# Designing a minibinder against a peptidase M23 domain-containing protein

Target, a bacterial peptidase M23 domain-containing protein: MPYSTAEGGNKGIDISAARGTPIYAAGAGKVVYVGNQLRGYGNLIMIKHNEDYITAYAHNDTLLVNNGQSVKAGQKIATMGSTDADSVRLHFQIRYRATAIDPLRYLPPQGSKPKC

Starting binder: SDRIYNLKSKKDKRRRERIFERRARLVLRNAPFKEKSKKGRERRRREVLREMRRAFKSFLKRLEKLGYISERRYLRYLGAFLLDFLVDALMNQ

Structure prediction before any mutation:
């Protein structure tokens, strides 16, 4: 499901693949949230990459990182699931200075991000 | 079979407020604020919760314009509202 700026629209992108598909960190950074307390996002990871960027990874089945852990770009951080979703998918957001932005404008033009 | 909220009902508003408080506190308890001391992290958590409460009042008023929504839809809107504040708090530390 594509990104939308409309009120109530998608604040990221949704990528469908098989349950258990590896989820990789979009870049190096530090895990600043791992939990399921945000209804609608299921098992959620957020990674702070620098003073400007956080990425979010929702609906995961298995979480492979902990709060405060450093990660490298492309490190496996989770497996794809359907927690708080009606189908197996990754919901991915990029936050620039807290504001959601269109991930497709900041990803390689080929294929989806992260690798699925 | 989801509960439907009348967004102008004071009884339904009290329920939404209770849900907000419980979820906001759980989210903030798990947030890894960078303050080194336990007292510092607690103070930061209280500051963010106070800001969330102020913004939550405006959030509820904007929802009133919708008239009626399901509890599932309220929880989705609330989740997005809380995510925005958590991201802001983690970026500004």
């Amino acid at each position: 499901m594509p990104y939308s700026t409309a009120e109530g629209g998608n604040k990221g992108i949704d990528i469908s693949a098989a349950r258990g598909t590896p989820i990789y960190a979009a870049g190096a950074g530090k895990v600043v949230y791992v939990g399921n307390q945000l209804r609608g996002y299921g098992n959620l990871i957020m990674i702070k990459h620098n003073e400007d960027y956080i990425t979010a990874y929702a609906h995961n089945d298995t979480l492979l990182v902990n709060n405060g852990q450093s990660v490298k770009a492309g490190q496996k951080i989770a497996t794809m699931g359907s927690t708080d979703a009606d189908s197996v998918r990754l919901h991915f957001q990029i936050r620039y200075r807290a504001t959601a932005i269109d991930p497709l404008r900041y990803l390689p033009p080929q294929g989806s991000k992260p690798k699925c | 079979s989801d509960r439907i909220y009348n967004l102008k009902s004071k009884k339904d508003k009290r329920r939404r407020e209770r849900i907000f408080e419980r979820r906001a506190r759980l989210v903030l308890r798990n947030a890894p604020f960078k303050e080194k001391s336990k007292k510092g992290r607690e103070r930061r958590r209280r500051e963010v919760l106070r800001e969330m409460r102020r913004a939550f009042k405006s959030f509820l008023k904007r929802l009133e314009k919708l008239g009626y929504i399901s509890e599932r839809r309220y929880l989705r809107y609330l989740g997005a509202f809380l995510l925005d504040f958590l991201v802001d708090a983690l970026m500004n530390q």

Binding was never measured; every structure and outcome here is a computed prediction.

## Trial 1: L86→I/D88→I

In the binder's third helix, L86 rested on target Y33 and M46, while D88 grazed target A98. With L86→I/D88→I, predicted engagement was preserved, and the starting binder remained the parent sequence. I88 settled against target A98, but I86 only brushed target L38 and M46, and binder V87 lost M46. Gain and loss may have cancelled.

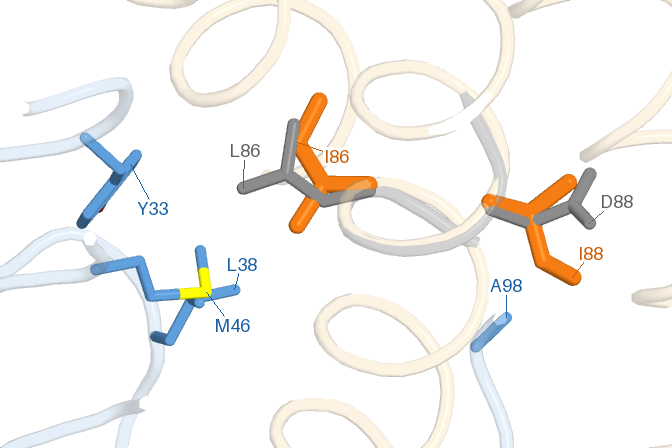
L86→I/D88→I, with old side chains gray, new ones orange, and target Y33, L38, M46 and A98 blue. In every panel, a dashed line is a polar contact in that particular model; the text goes by what most predictions agree on, which may be fewer bonds.

## Trial 2: N30→R/L83→F

Binder N30, in the first helix, hydrogen-bonded to target Q37; L83, in the third, lay against target L38, Y41 and M46. Carrying N30→R/L83→F, the binder was predicted to bind far better and became the parent sequence.

F83 kept the leucine's partners and added target L44, A56, Q93 and R95, suggesting that the ring filled a largely hydrophobic pocket more completely. R30 lay along target Y33 and Q37, hydrogen-bonded to the V34 backbone, and bonded to N67 through its own backbone. Either change, or both, could account for the gain.

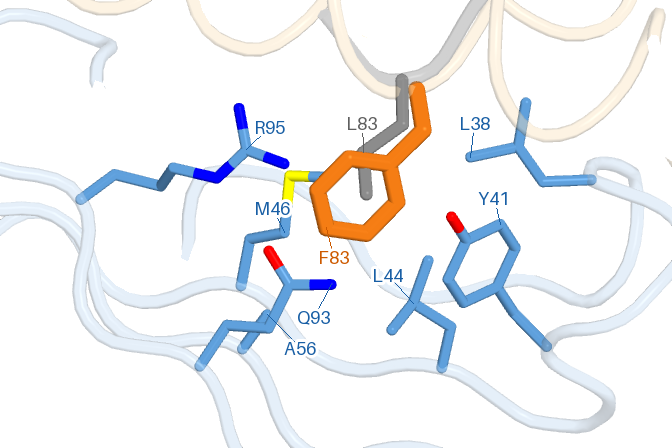
L83→F among target L38, Y41, L44, M46, A56, Q93 and R95.

## Trial 3: A80→I/F83→H

Binder A80 skimmed target Y41, a helical turn from F83 in its pocket. The binder bearing A80→I/F83→H was predicted to stick far worse than the parent sequence, and no reliable pose emerged. Burying a polar imidazole may have been costly, or isoleucine may have crowded target Y41.

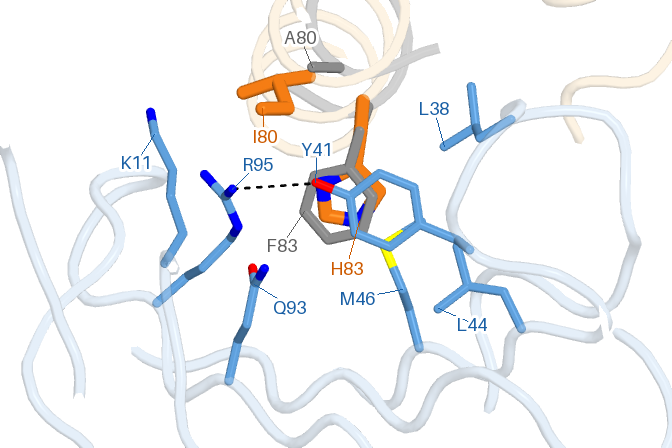
A80→I/F83→H with target K11, L38, Y41, M46 and R95.

## Trial 4: R30→L/F83→I

Binder R30 hydrogen-bonded to target V34 and N67, and F83 filled the pocket. With R30→L/F83→I, predicted engagement was severely impaired. L30 still met target Y33 and Q37 but lacked the hydrogen bonds, and I83 reached only target L38, Y41 and M46. Binder V27 and P32 also lost their packing. New contacts, including a salt bridge from binder D84 to target K11, apparently could not compensate.

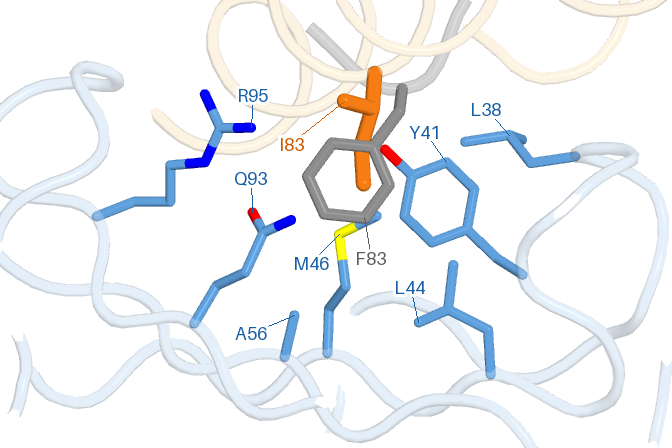
F83→I among target L38, Y41, L44, M46 and A56.

## Trial 5: R30→E/L86→M

Binder R30 and L86 both leaned on target Y33, with L86 also covering M46. Carrying R30→E/L86→M, the binder was expected to bind worse than the parent sequence. E30 retained only its backbone bond to target N67, and M86 found no lasting partner. Uncovering target Y33 and losing the bond to V34 probably both contributed.

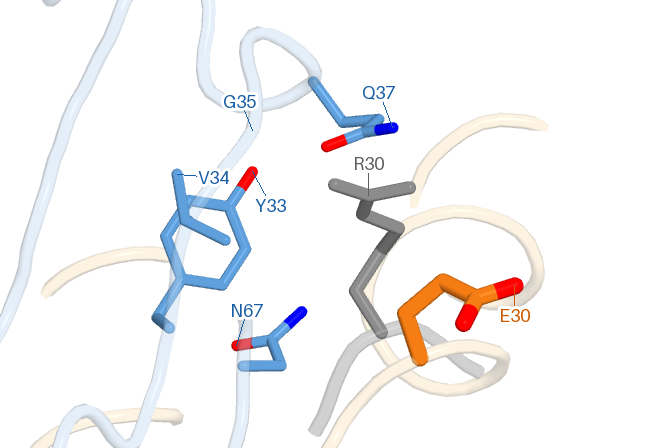
R30→E beside target Y33, V34, G35, Q37 and N67.

## Trial 6: L26→K/Y68→R

Binder L26, in the first helix, grazed target Q37; Y68, on a strand, made no consistent contact. The binder bearing L26→K/Y68→R was predicted to stick about as well as the parent sequence, which was retained. K26 still grazed Q37 and R68 found no partner, consistent with both being peripheral.

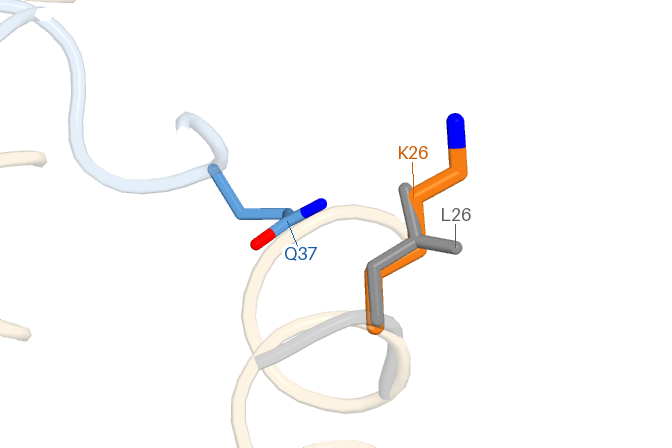
L26→K beside target Q37.

## Trial 7: F83→M/L90→Q

Binder F83 occupied the pocket, while L90, further along the helix, touched target V32 and bonded through its backbone to K48. With F83→M/L90→Q, modelled engagement was impaired. Q90 kept both interactions, and binder D84 gained a salt bridge to target K11, but M83 met only target L38 and Y41. The flexible thioether was probably a poor substitute for the ring.

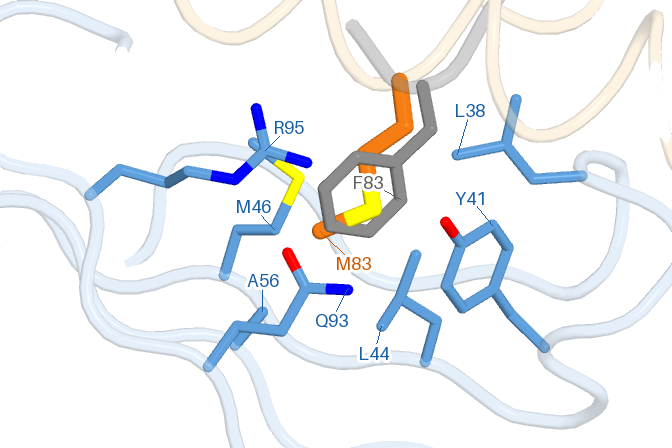
F83→M among target L38, Y41, L44, M46 and A56.

## Trial 8: L82→I/M91→Q

On the third helix, binder L82 touched target L38, and M91 lay across target D52, I54, R97 and A98. Carrying L82→I/M91→Q, the binder was predicted to bind like the parent sequence, so neither change was kept. I82 held L38. Q91 lost A98 but hydrogen-bonded to the backbone of target N50 and E51, perhaps offsetting small losses here and elsewhere.

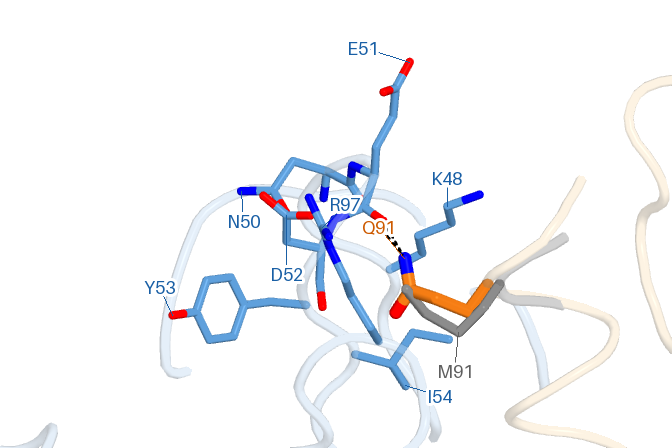
M91→Q near target N50, E51, D52, I54 and R97.

## Trial 9: L82→Y/F83→Y

Binder L82 and F83 shared target L38, with F83 extending into the pocket. The binder bearing L82→Y/F83→Y was predicted to stick far worse than the parent sequence. Y82 still touched L38; Y83 hydrogen-bonded to target Q93 but lost L44 and R95. The hydroxyl may have unseated the ring, though extra bulk at binder position 82 could also have hurt.

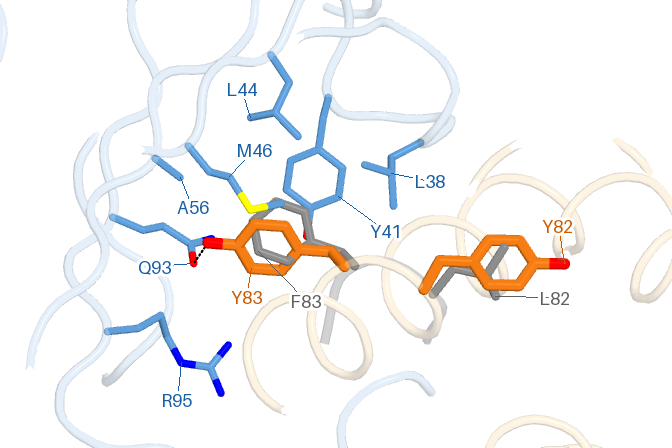
L82→Y/F83→Y near target L38, L44, Q93 and R95, with the old binder superposed on the new pose.

## Trial 10: V87→M/Q93→D

Binder V87 sat against target M46, R95 and A98, and the binder's terminal Q93 brushed target K48. With V87→M/Q93→D, predicted engagement fell sharply, and the binder could not be placed with confidence. Methionine may have been too long for the valine's niche, although the added charge cannot be excluded as a cause.

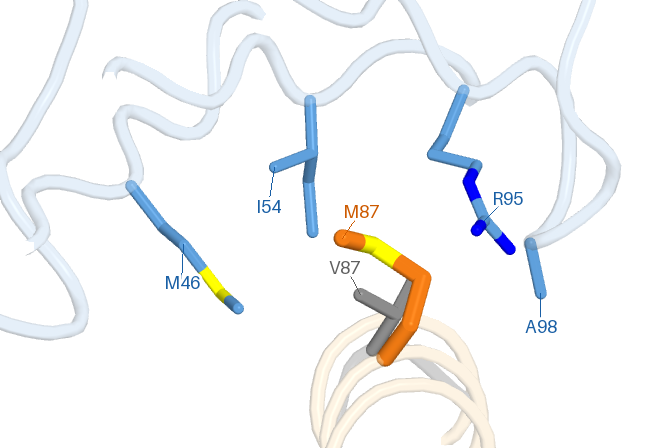
V87→M with target M46, I54, R95 and A98.

## Trial 11: L7→I/F83→L

Binder L7, in a loop, had no stable target partner, whereas F83 spanned the pocket. Carrying L7→I/F83→L, the binder was computed to bind far worse than the parent sequence. I7 remained unengaged, and L83 reached only target L38, Y41 and M46. The pose shifted, separating binder R30 from target Y33 and binder R76 from target G40 and D84. An underfilled pocket seemed the likeliest cause.

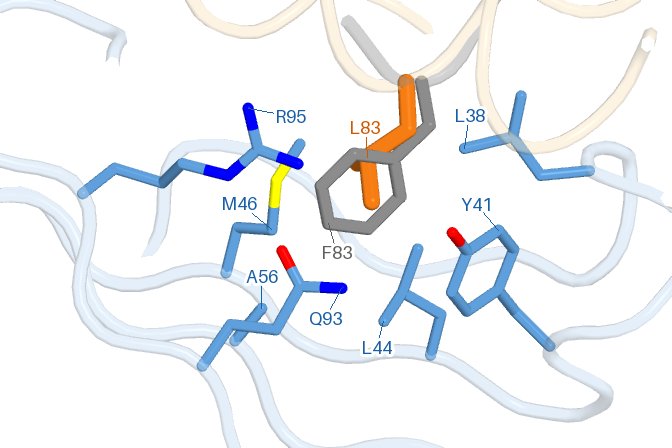
F83→L among target L38, Y41, L44, M46 and A56.

## Trial 12: G79→Q/V87→Q

In the third helix, binder G79 skimmed target L38, R39 and Y41, while V87 nestled against target M46, R95 and A98. The binder bearing G79→Q/V87→Q was expected to stick far worse than the parent sequence. There was no dependable pose to inspect, but either site may have lacked room for a long polar side chain.

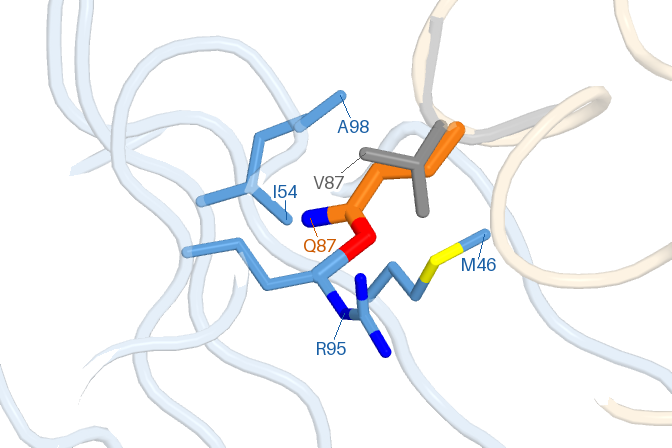
V87→Q with target M46, I54, R95 and A98.

## Trial 13: F83→L/M91→A

Binder F83 held the pocket, and M91 covered the patch around target I54. With F83→L/M91→A, predicted engagement was greatly weakened, leaving the pose uncertain. Shrinking both side chains presumably removed too much hydrophobic contact.

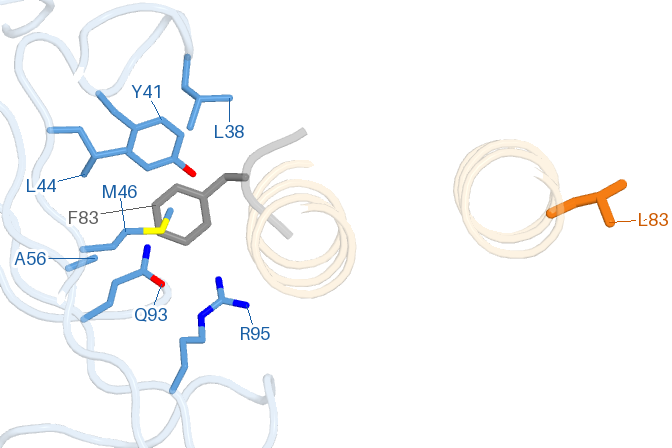
F83→L near target L38, Y41 and M46, with the variant superposed on the earlier pose.

## Trial 14: P32→Y/D88→I

Binder P32, in the loop after the first helix, touched target V32, and D88 grazed target A98. Carrying P32→Y/D88→I, the binder was predicted to bind better and became the parent sequence.

Y32 spread over target K30, V32, N67 and G68 and formed a backbone-to-backbone hydrogen bond with V32. Unlike proline, tyrosine has an amide hydrogen to offer a strand, which may have helped alongside its broader surface. I88 still only grazed A98, so the contacts pointed toward Y32, though it was never tested alone.

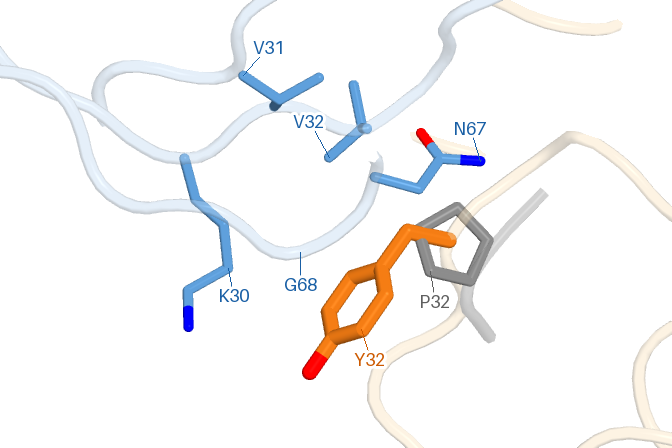
P32→Y beside target K30, V31, V32, N67 and G68.

## Trial 15: L26→K/S58→R

Binder L26 lightly touched target Q37, and S58, in the second helix, had no regular partner. The binder bearing L26→K/S58→R was predicted to stick far worse than the parent sequence and had no trustworthy pose. The contacts did not explain this, particularly as L26→K had been tolerated in trial 6.

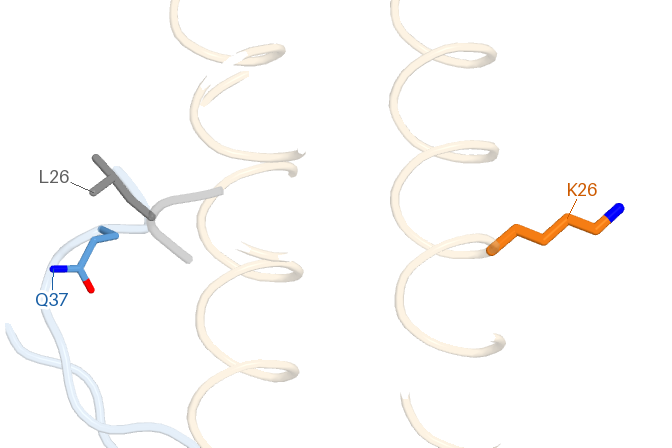
L26→K beside target Q37, with the variant superposed on the earlier pose.

## Trial 16: L26→K/F85→E

Binder L26 brushed target Q37, while F85, in the third helix, made no sustained target contact. With L26→K/F85→E, modelled engagement was severely impaired, and no convincing pose was found. Again the contacts offered no explanation, though charges in place of hydrophobic residues might have disturbed the binder's own fold.

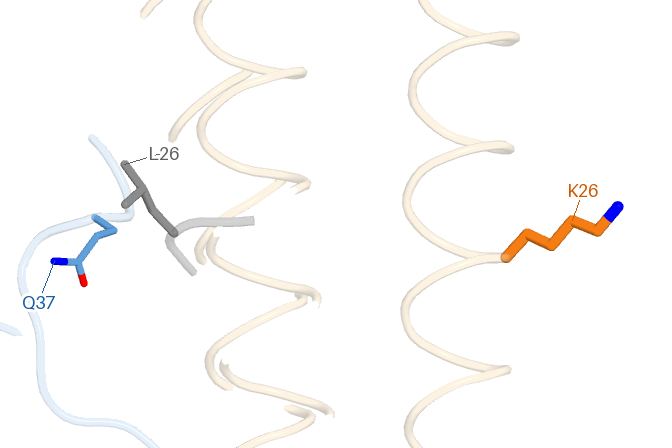
L26→K and target Q37, with the variant overlaid on the earlier pose.

## The final design

The best design came from trial 14. It carried N30→R/P32→Y/L83→F/D88→I and was predicted to bind far better than the start, with a confidently modelled interface.

Final binder: SDRIYNLKSKKDKRRRERIFERRARLVLRRAYFKEKSKKGRERRRREVLREMRRAFKSFLKRLEKLGYISERRYLRYLGAFLFDFLVIALMNQ

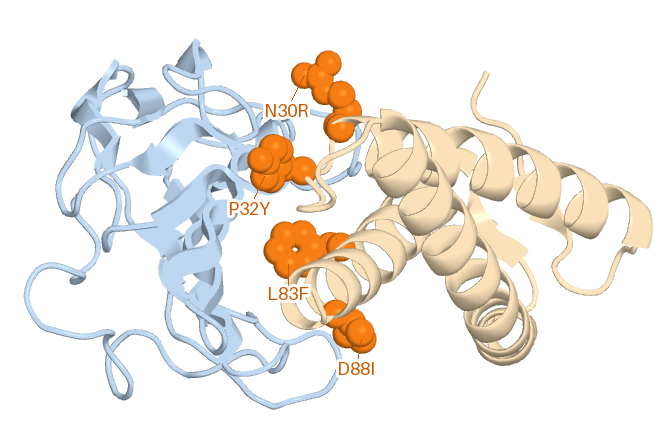
The final complex, with the target pale blue, the binder pale orange and side chains that differ from the start as orange spheres.

## What this target wants

The predictions favored phenylalanine at binder position 83, in the pocket lined by target L38, Y41, L44, M46, A56, Q93 and R95. Designs with aliphatic residues, histidine or tyrosine there all fared worse, although each carried a second change. Around the ring, the favored helix placed compact V87 and hydrophobic L86 against target M46, with binder D84 salt-bridged to target R95. A second patch, around target V32, Y33, V34 and N67, favored a long hydrogen-bond donor, arginine, at binder position 30 and an aromatic residue with a free backbone amide, tyrosine, at 32.

Binder L82, L90 and M91 extended the packing, and isoleucine at 82 together with glutamine at 91 was tolerated. The predictions argued against replacing F83 or R30, lengthening V87, or pairing lysine at binder position 26 with arginine at 58 or glutamate at 85.